The target is methylglyoxal synthase.

Target sequence: MAVKSVALVAHDNKKKELVDWVADNRTRFAPLKLYATGTTGRLLRDNLERNDIHCLLSGPLGGDQQIGAKIAEGEIDLLVFFWDPLEPQPHDPDIKALLRIAALWNIPVACNRATAEFILTSAYMTDDRHQPKKPDFSDYTGRSVSA

Starting binder sequence: GDPLEELKRILRPFGLDELVKRILENGEEIDYALFKGEAGSFLAMLLLALRHIRREKGYDALAERVRRFAAVFRAYASQFDEEEFRESVARREN

Predicted starting complex, target first:
């Protein structure tokens, strides 16, 4: 399934880079449904002049959990998360959970601009024949428990 | 059987069955401050997804998704001892 919705998340020191990158690629983002957390969502609305950006809570207030839930619902096809590797965050465990959900649902994830650019320019962004396999979860039944 | 009862049964050893009732049966909003650590946040993501599915797609869609998610909950929760897991989800009552 082609990518139709994207989550855009950035740590404070990466927010400007994320917003600038999205603005530089405005035409590629125009047909996409966009979700963003906290201040990033407001900055994107202002810079892109798009009122249709879904602004979720900030990460510390539950925005990461909102993103993870939407991935599990099948409402987010791509996670772009410009992470600051030099600044530990109090909500880093929420970020680990988010990445775990994204892995379980097998959606593409970009943690920096270079990876995001590879994904955004991929023919798979618009190829409806590309269907990343979702795990059927049968492998996680706990059948190895010998109790 | 009732998929919500199955989910509550899976989560009862961890003290989370009443949270399932509050969020999924009674429709309470999720207080994200009650969910700490990676395990708690992971649970909150799944519970919020199920709550939204119930609201948007109805109980039959919820039941189908609970059956799929129950295996994930069971596999993930089984990797923790019960006290560690309860502490990772944070205190939710006064």
């Amino acid at each position: 399934m082609a990518v139709k919705s994207v989550a855009l998340v950035a740590h404070d020191n990466k927010k400007k880079e994320l917003v600038d990158w999205v603005a530089d690629n405005r035409t590629r983002f125009a047909p996409l449904k966009l979700y963003a957390t906290g201040t990033t969502g407001r900055l994107l609305r202002d810079n892109l002049e798009r009122n249709d950006i879904h602004c979720l809570l900030s990460g510390p207030l539950g925005g990461d959990q909102q993103i993870g839930a939407k991935i599990a619902e099948g409402e987010i096809d791509l996670l772009v998360f410009f992470w600051d590797p030099l600044e530990p965050q109090p909500h880093d465990p929420d970020i680990k959970a988010l990445l775990r959900i994204a892995a379980l649902w097998n959606i593409p994830v970009a943690c920096n601009r270079a990876t995001a650019e590879f994904i955004l320019t991929s023919a798979y962004m618009t190829d409806d024949r590309h269907q990343p396999k979702k795990p059927d979860f049968s492998d996680y039944t706990g059948r190895s428990v010998s109790a | 059987g009732d998929p919500l009862e199955e989910l509550k049964r899976i989560l009862r050893p961890f003290g989370l069955d009443e949270l399932v009732k509050r969020i999924l049966e009674n429709g309470e909003e999720i207080d994200y401050a009650l969910f700490k650590g990676e395990a708690g946040s992971f649970l909150a993501m799944l519970l919020l997804a199920l709550r939204h599915i119930r609201r948007e797609k109805g109980y039959d869609a919820l039941a189908e998704r609970v059956r799929r998610f129950a295996a994930v909950f069971r596999a993930y929760a089984s990797q923790f001892d019960e006290e560690e897991f309860r502490e990772s989800v944070a205190r939710r009552e006064n």

All structures and outcomes here are computed predictions, untested by experiment.

## Candidate 1

Claim: the A71P variant is predicted to bind better than the starting design. Agree or disagree?

Result: Agree, its predicted binding is better. In the binder's fourth helix, A71 rests against target T141, whereas proline only brushes F137, Y140 and T141. These contacts don't explain the gain, though proline's rigid ring may favor a useful backbone shape. A71P is carried forward.

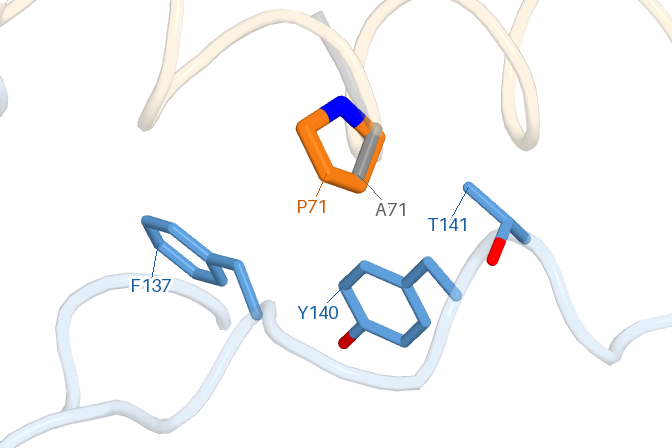
A71P near target F137, Y140 and T141, with the old side chain gray, the new one orange and target residues blue. Each close-up shows one of several predicted models, with close polar atoms joined by dashes; the discussion ignores those that don't recur across predictions.

## Candidate 2

Consider E38L with Y76I. Does the pair raise, lower or preserve predicted binding?

Result: It lowers predicted binding. Binder E38, in the third helix, lies against target P93, K96 and A97 and forms a salt bridge with R100. Leucine reaches K96, A97 and R100 but has no charge to offer. Binder Y76 also leans on R100, while isoleucine makes no lasting contact. Either loss could matter, and neither mutation is kept.

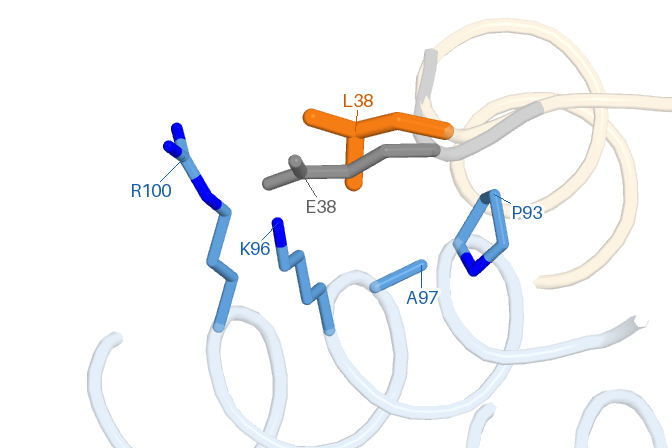
E38L beside target P93, K96, A97 and R100.

## Candidate 3

Should we expect A49L with Y76E to leave binding intact, or change it?

Result: Expect a large change for the worse. Binder A49 sits against target A69, and Y76 against target R100, but the variant has no reliably predicted placement. Leucine may crowd a spot suited to alanine, or glutamate may poorly replace the aromatic ring. Both are dropped.

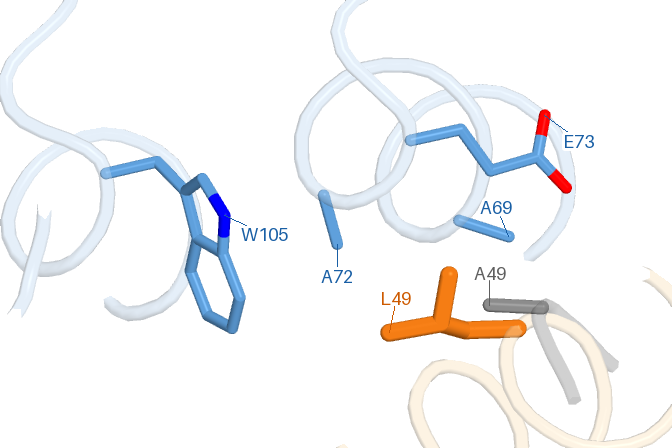
A49L near target A69, A72, E73 and W105.

## Candidate 4

Is the effect of E38L with P71K on predicted affinity positive, negative or null?

Result: Strongly negative, with the predicted binding arrangement left uncertain. Leucine removes the charge that pairs with target R100, and lysine puts a flexible, charged chain where proline grazes target F137, Y140 and T141. Candidate 2 keeps a defined arrangement despite E38L, so P71K may add to the damage. Neither is kept.

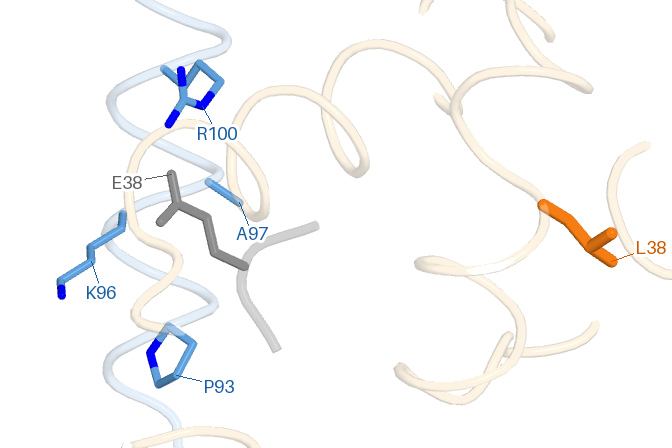
E38L near target P93, K96, A97 and R100, with the variant overlaid on the earlier design's pose.

## Candidate 5

Is the binder predicted to bind better with G1S?

Result: No, the prediction is about the same. At the binder's N-terminus, neither glycine nor serine keeps hold of the target, so the added hydroxyl probably has little to act on. G1 stays.

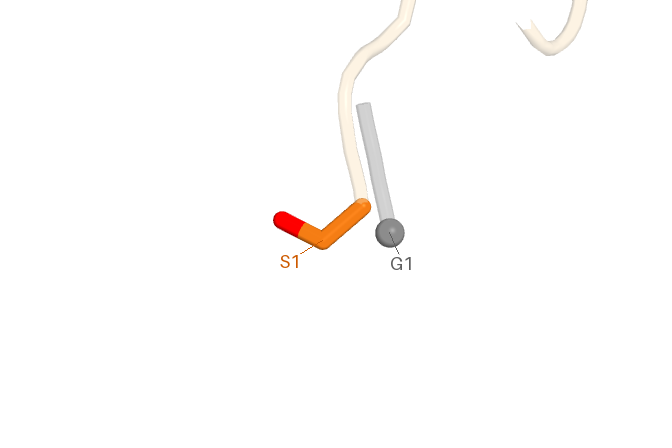
G1S, with no target residue close enough to draw.

## Candidate 6

Claim: Y32F, H52N, R68Q and F69W together improve predicted binding over the best design so far. Agree or disagree?

Result: Agree, the modelled binding improves. In a binder loop, F32 retains tyrosine's contacts with target G62 and Q65. N52 preserves histidine's hydrogen bond to target E73, and position 68 remains marginal, skimming target F137. Where F69 meets target W105, the larger tryptophan also reaches A72 and F137. That broader nonpolar contact is a plausible cause, but no mutation is tested alone. All four are carried forward.

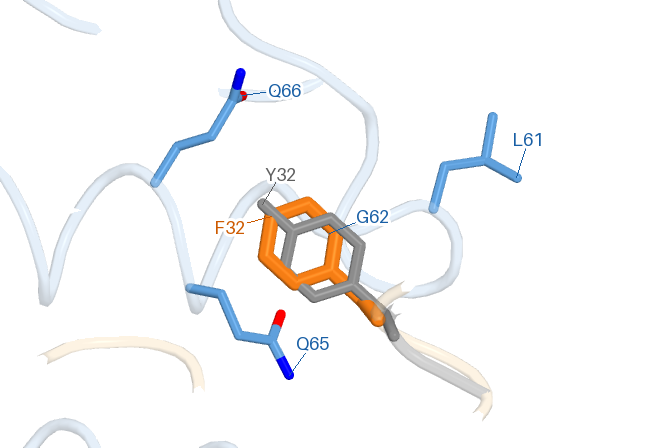
Y32F beside target L61, G62, Q65 and Q66.

## Candidate 7

Consider G37L with M45L. Does this raise, lower or preserve predicted binding?

Result: It lowers predicted binding sharply. Binder M45, in the third helix, nestles among target Q65, G68, A97, L98 and I101. The shorter, branched leucine misses L98. Loop position 37 only grazes target P93, before and after.

Elsewhere, binder I53 gains target E73, but F32 loses G62, and S41 loses its hydrogen bond to Q65 and its packing against D94. Poorer fit at 45 or lost glycine flexibility at 37 could be shifting the binder. Both mutations are discarded.

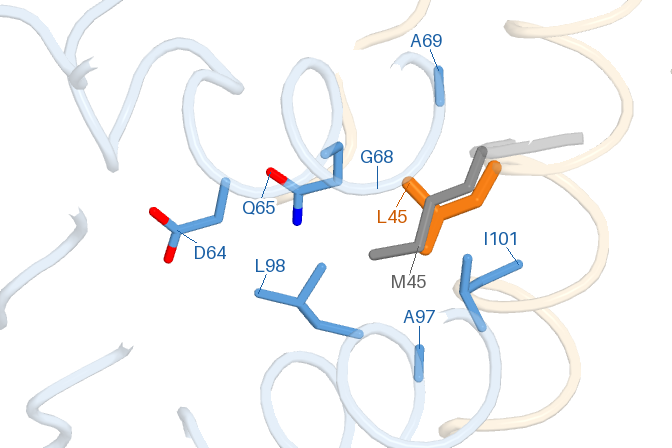
M45L among target Q65, G68, A97, L98 and I101.

## Candidate 8

Should we expect E38Q, L46I, A49L and N52K to leave binding intact, or change it?

Result: Expect a change, much for the worse, with no dependable model of the complex. Glutamine cannot form the salt bridge to target R100. Isoleucine reshapes the side chain facing target I101 and W105, leucine adds bulk against A69, and lysine replaces a hydrogen-bond partner of E73. A49L also appears in candidate 3, which makes crowding a suspect without proving it. None is kept.

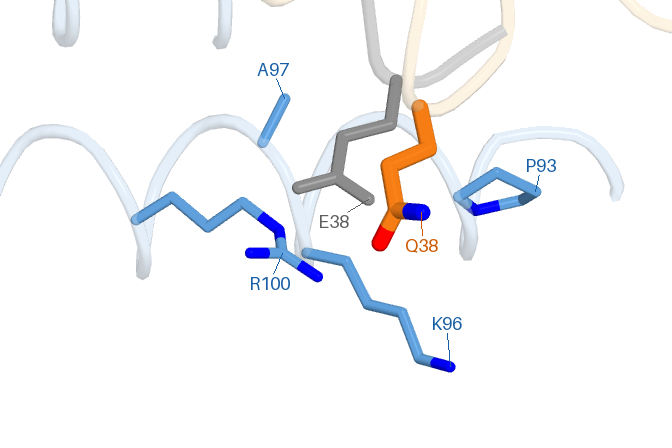
E38Q near target P93, K96, A97 and R100.

## Candidate 9

Is the effect of A44V with L48K on predicted affinity positive, negative or null?

Result: Strongly negative in the prediction. Binder V44 makes fuller contact with target Q65 than alanine does. But where L48 lies against target Q66 and A69, lysine merely skims Q65 and A69. Binder F32 also loses target G62, and S41 its hydrogen bond to Q65. Lysine may cover this surface poorly, or valine may nudge Q65 aside. Both are dropped.

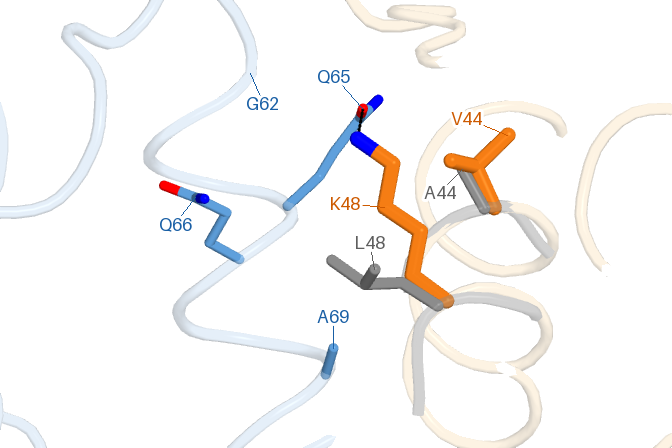
L48K and A44V beside target G62, Q65, Q66 and A69.

## Candidate 10

Is the binder predicted to bind better with F32V, M45F, A49F and W69M?

Result: No, the prediction is far worse, and the binder's placement is uncertain. Rigid rings replace binder M45, which fits between target helices, and A49, which faces target A69. Meanwhile, aromatic rings disappear from position 32, beside target G62 and Q65, and position 69, beside A72, W105 and F137. Crowding and lost coverage may both contribute. None is carried forward.

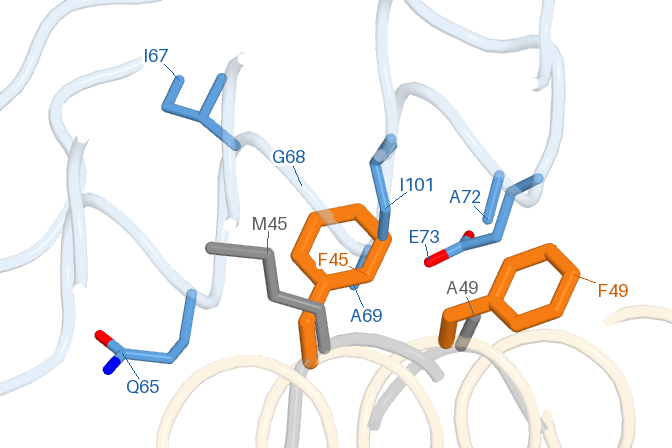
M45F and A49F near target Q65, G68, A69, A72 and I101, with the variant overlaid on the earlier design's pose.

## Candidate 11

Claim: the N26R variant has better predicted binding than the best design so far. Agree or disagree?

Result: Disagree; the predictions are about equal. Position 26, in the binder's second helix, has no persistent target contact as asparagine or arginine. Binder I53 picks up target E73 without evident benefit. N26 stays.

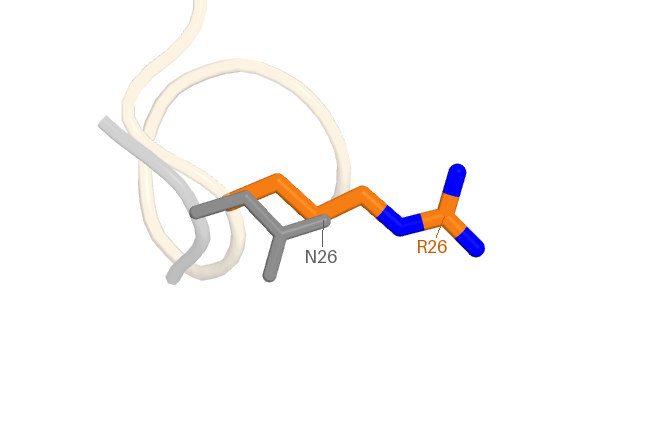
N26R, with no target residue near enough to show.

## Candidate 12

Consider F32I, F42V, M45Y and N52T. Do they raise, lower or preserve predicted binding?

Result: They lower predicted binding. Binder I32 keeps target Q65 but loses G62. F42 covers target R100, I101 and L104, whereas valine only brushes A97 and R100. Y45 retains methionine's partners, and T52 still hydrogen-bonds to target E73.

Binder A49 gains target A72, but E38 loses P93, and S41 loses its hydrogen bonds to Q65 and D94. Keeping the same neighbors at 45 evidently doesn't guarantee that the surrounding interface survives. All four are set aside.

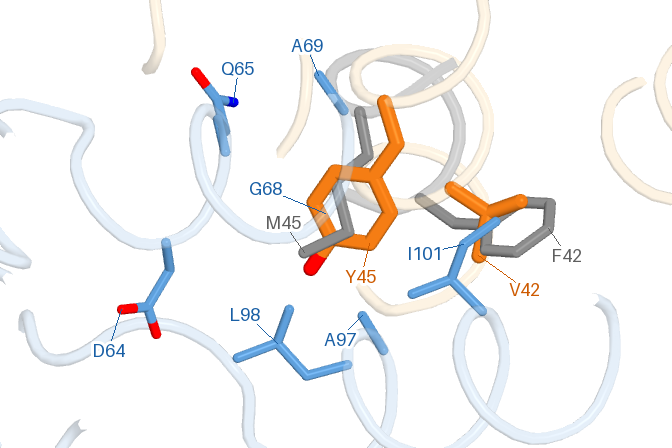
M45Y and F42V near target Q65, G68, A97, L98 and I101.

## Candidate 13

Should we expect F42M with F85L to leave binding intact, or change it?

Result: Expect a change for the better. Binder M42 keeps target I101 while giving up phenylalanine's contacts with R100 and L104. Position 85, in the fifth helix, stays off the target. The gains appear elsewhere: binder F32 adds target L57 and Q66, and P71 settles against F137. Flexible methionine may let the binder seat better, though L85 could act through the binder's own fold. Both are carried forward.

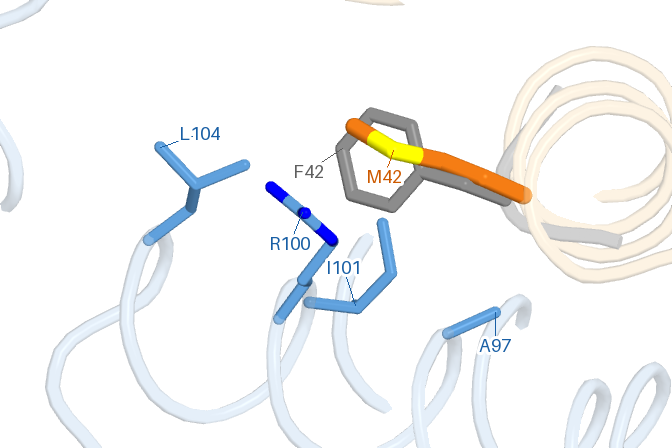
F42M beside target A97, R100, I101 and L104.

## Candidate 14

Is the effect of E38R, A75G, Q79N and F80M on predicted affinity positive, negative or null?

Result: Strongly negative, as computed. Binder R38 still meets target P93, K96 and A97, but puts a positive charge beside R100 in place of the salt bridge. G75 loses alanine's light touch on target Y140, N79 still grazes R143, and M80 loses phenylalanine's contact with R100. Binder F32 also lets go of target L57 and Q66. Repulsion is a likely contributor, though it isn't isolated. None is kept.

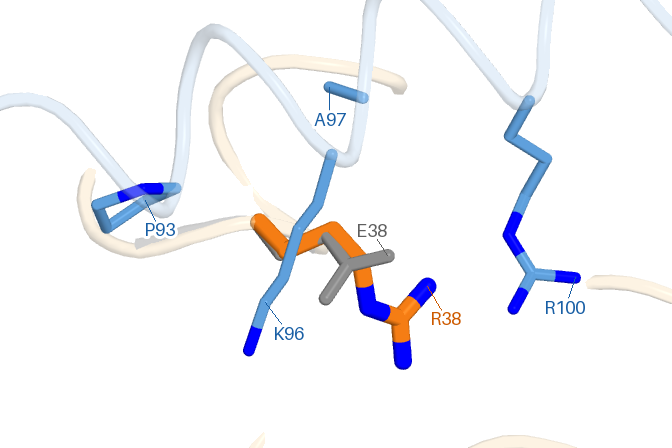
E38R beside target P93, K96, A97 and R100.

## Candidate 15

Is the binder predicted to bind better with L16Y?

Result: No, predicted binding is worse. Neither side chain at this position in the binder's second helix holds on to the target, yet binder F32 loses target L57 and Q66. The bulkier tyrosine may disturb internal packing and shift the loop. L16 stays.

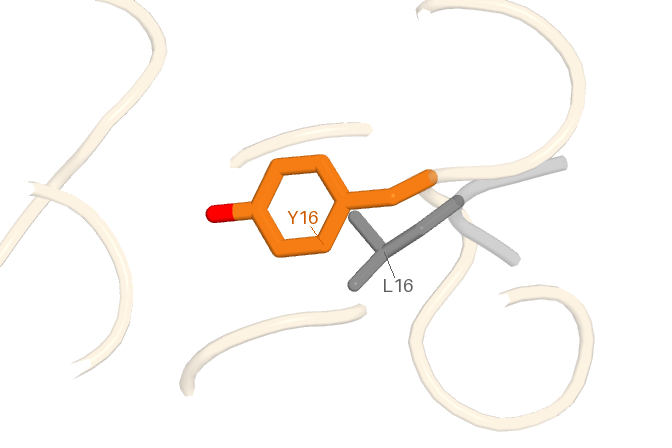
L16Y, with no target residue within drawing range.

## What the target wants

The best design overall is candidate 13, which carries Y32F, F42M, H52N, R68Q, F69W, A71P and F85L. It has a confidently modelled interface and is predicted to bind far better than the start.

Final binder sequence: GDPLEELKRILRPFGLDELVKRILENGEEIDFALFKGEAGSMLAMLLLALRNIRREKGYDALAERVRQWAPVFRAYASQFDEEELRESVARREN

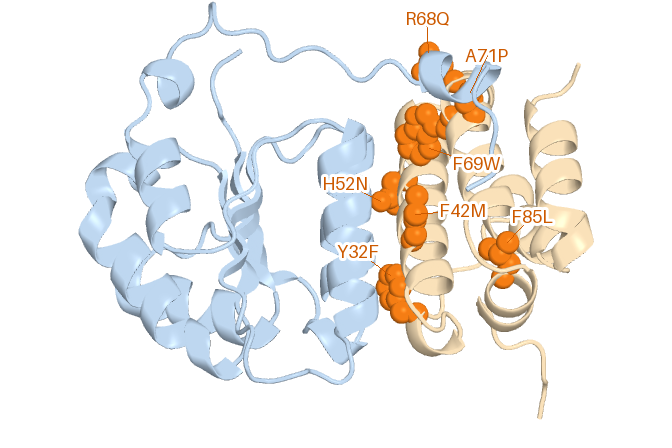
The final complex, with the target pale blue, the binder pale orange and side chains that differ from the start as orange spheres.

The predictions favor a mostly nonpolar face on the binder's third helix: flexible M45 reaching target L98 and I101, M42 against I101, L46 against I101 and W105, L48 over Q66 and A69, and small A49 facing A69. Polar binder residues flank it, with acidic E38 paired to target R100, S41 hydrogen-bonded to Q65 and D94, and N52 to E73.

Around that helix, they favor aromatic binder residues: F32 against target L57, G62, Q65 and Q66, W69 against A72, W105 and F137, and F80 against R100. Binder P71 and V72 also cover target F137.

The predictions disfavor candidates that remove or reverse the binder's negative charge at 38, enlarge A49, replace M45 or Y76, or put lysine at 48 or 71, although all these changes come with other mutations. They also disfavor tyrosine at binder position 16, even though it lies away from the interface.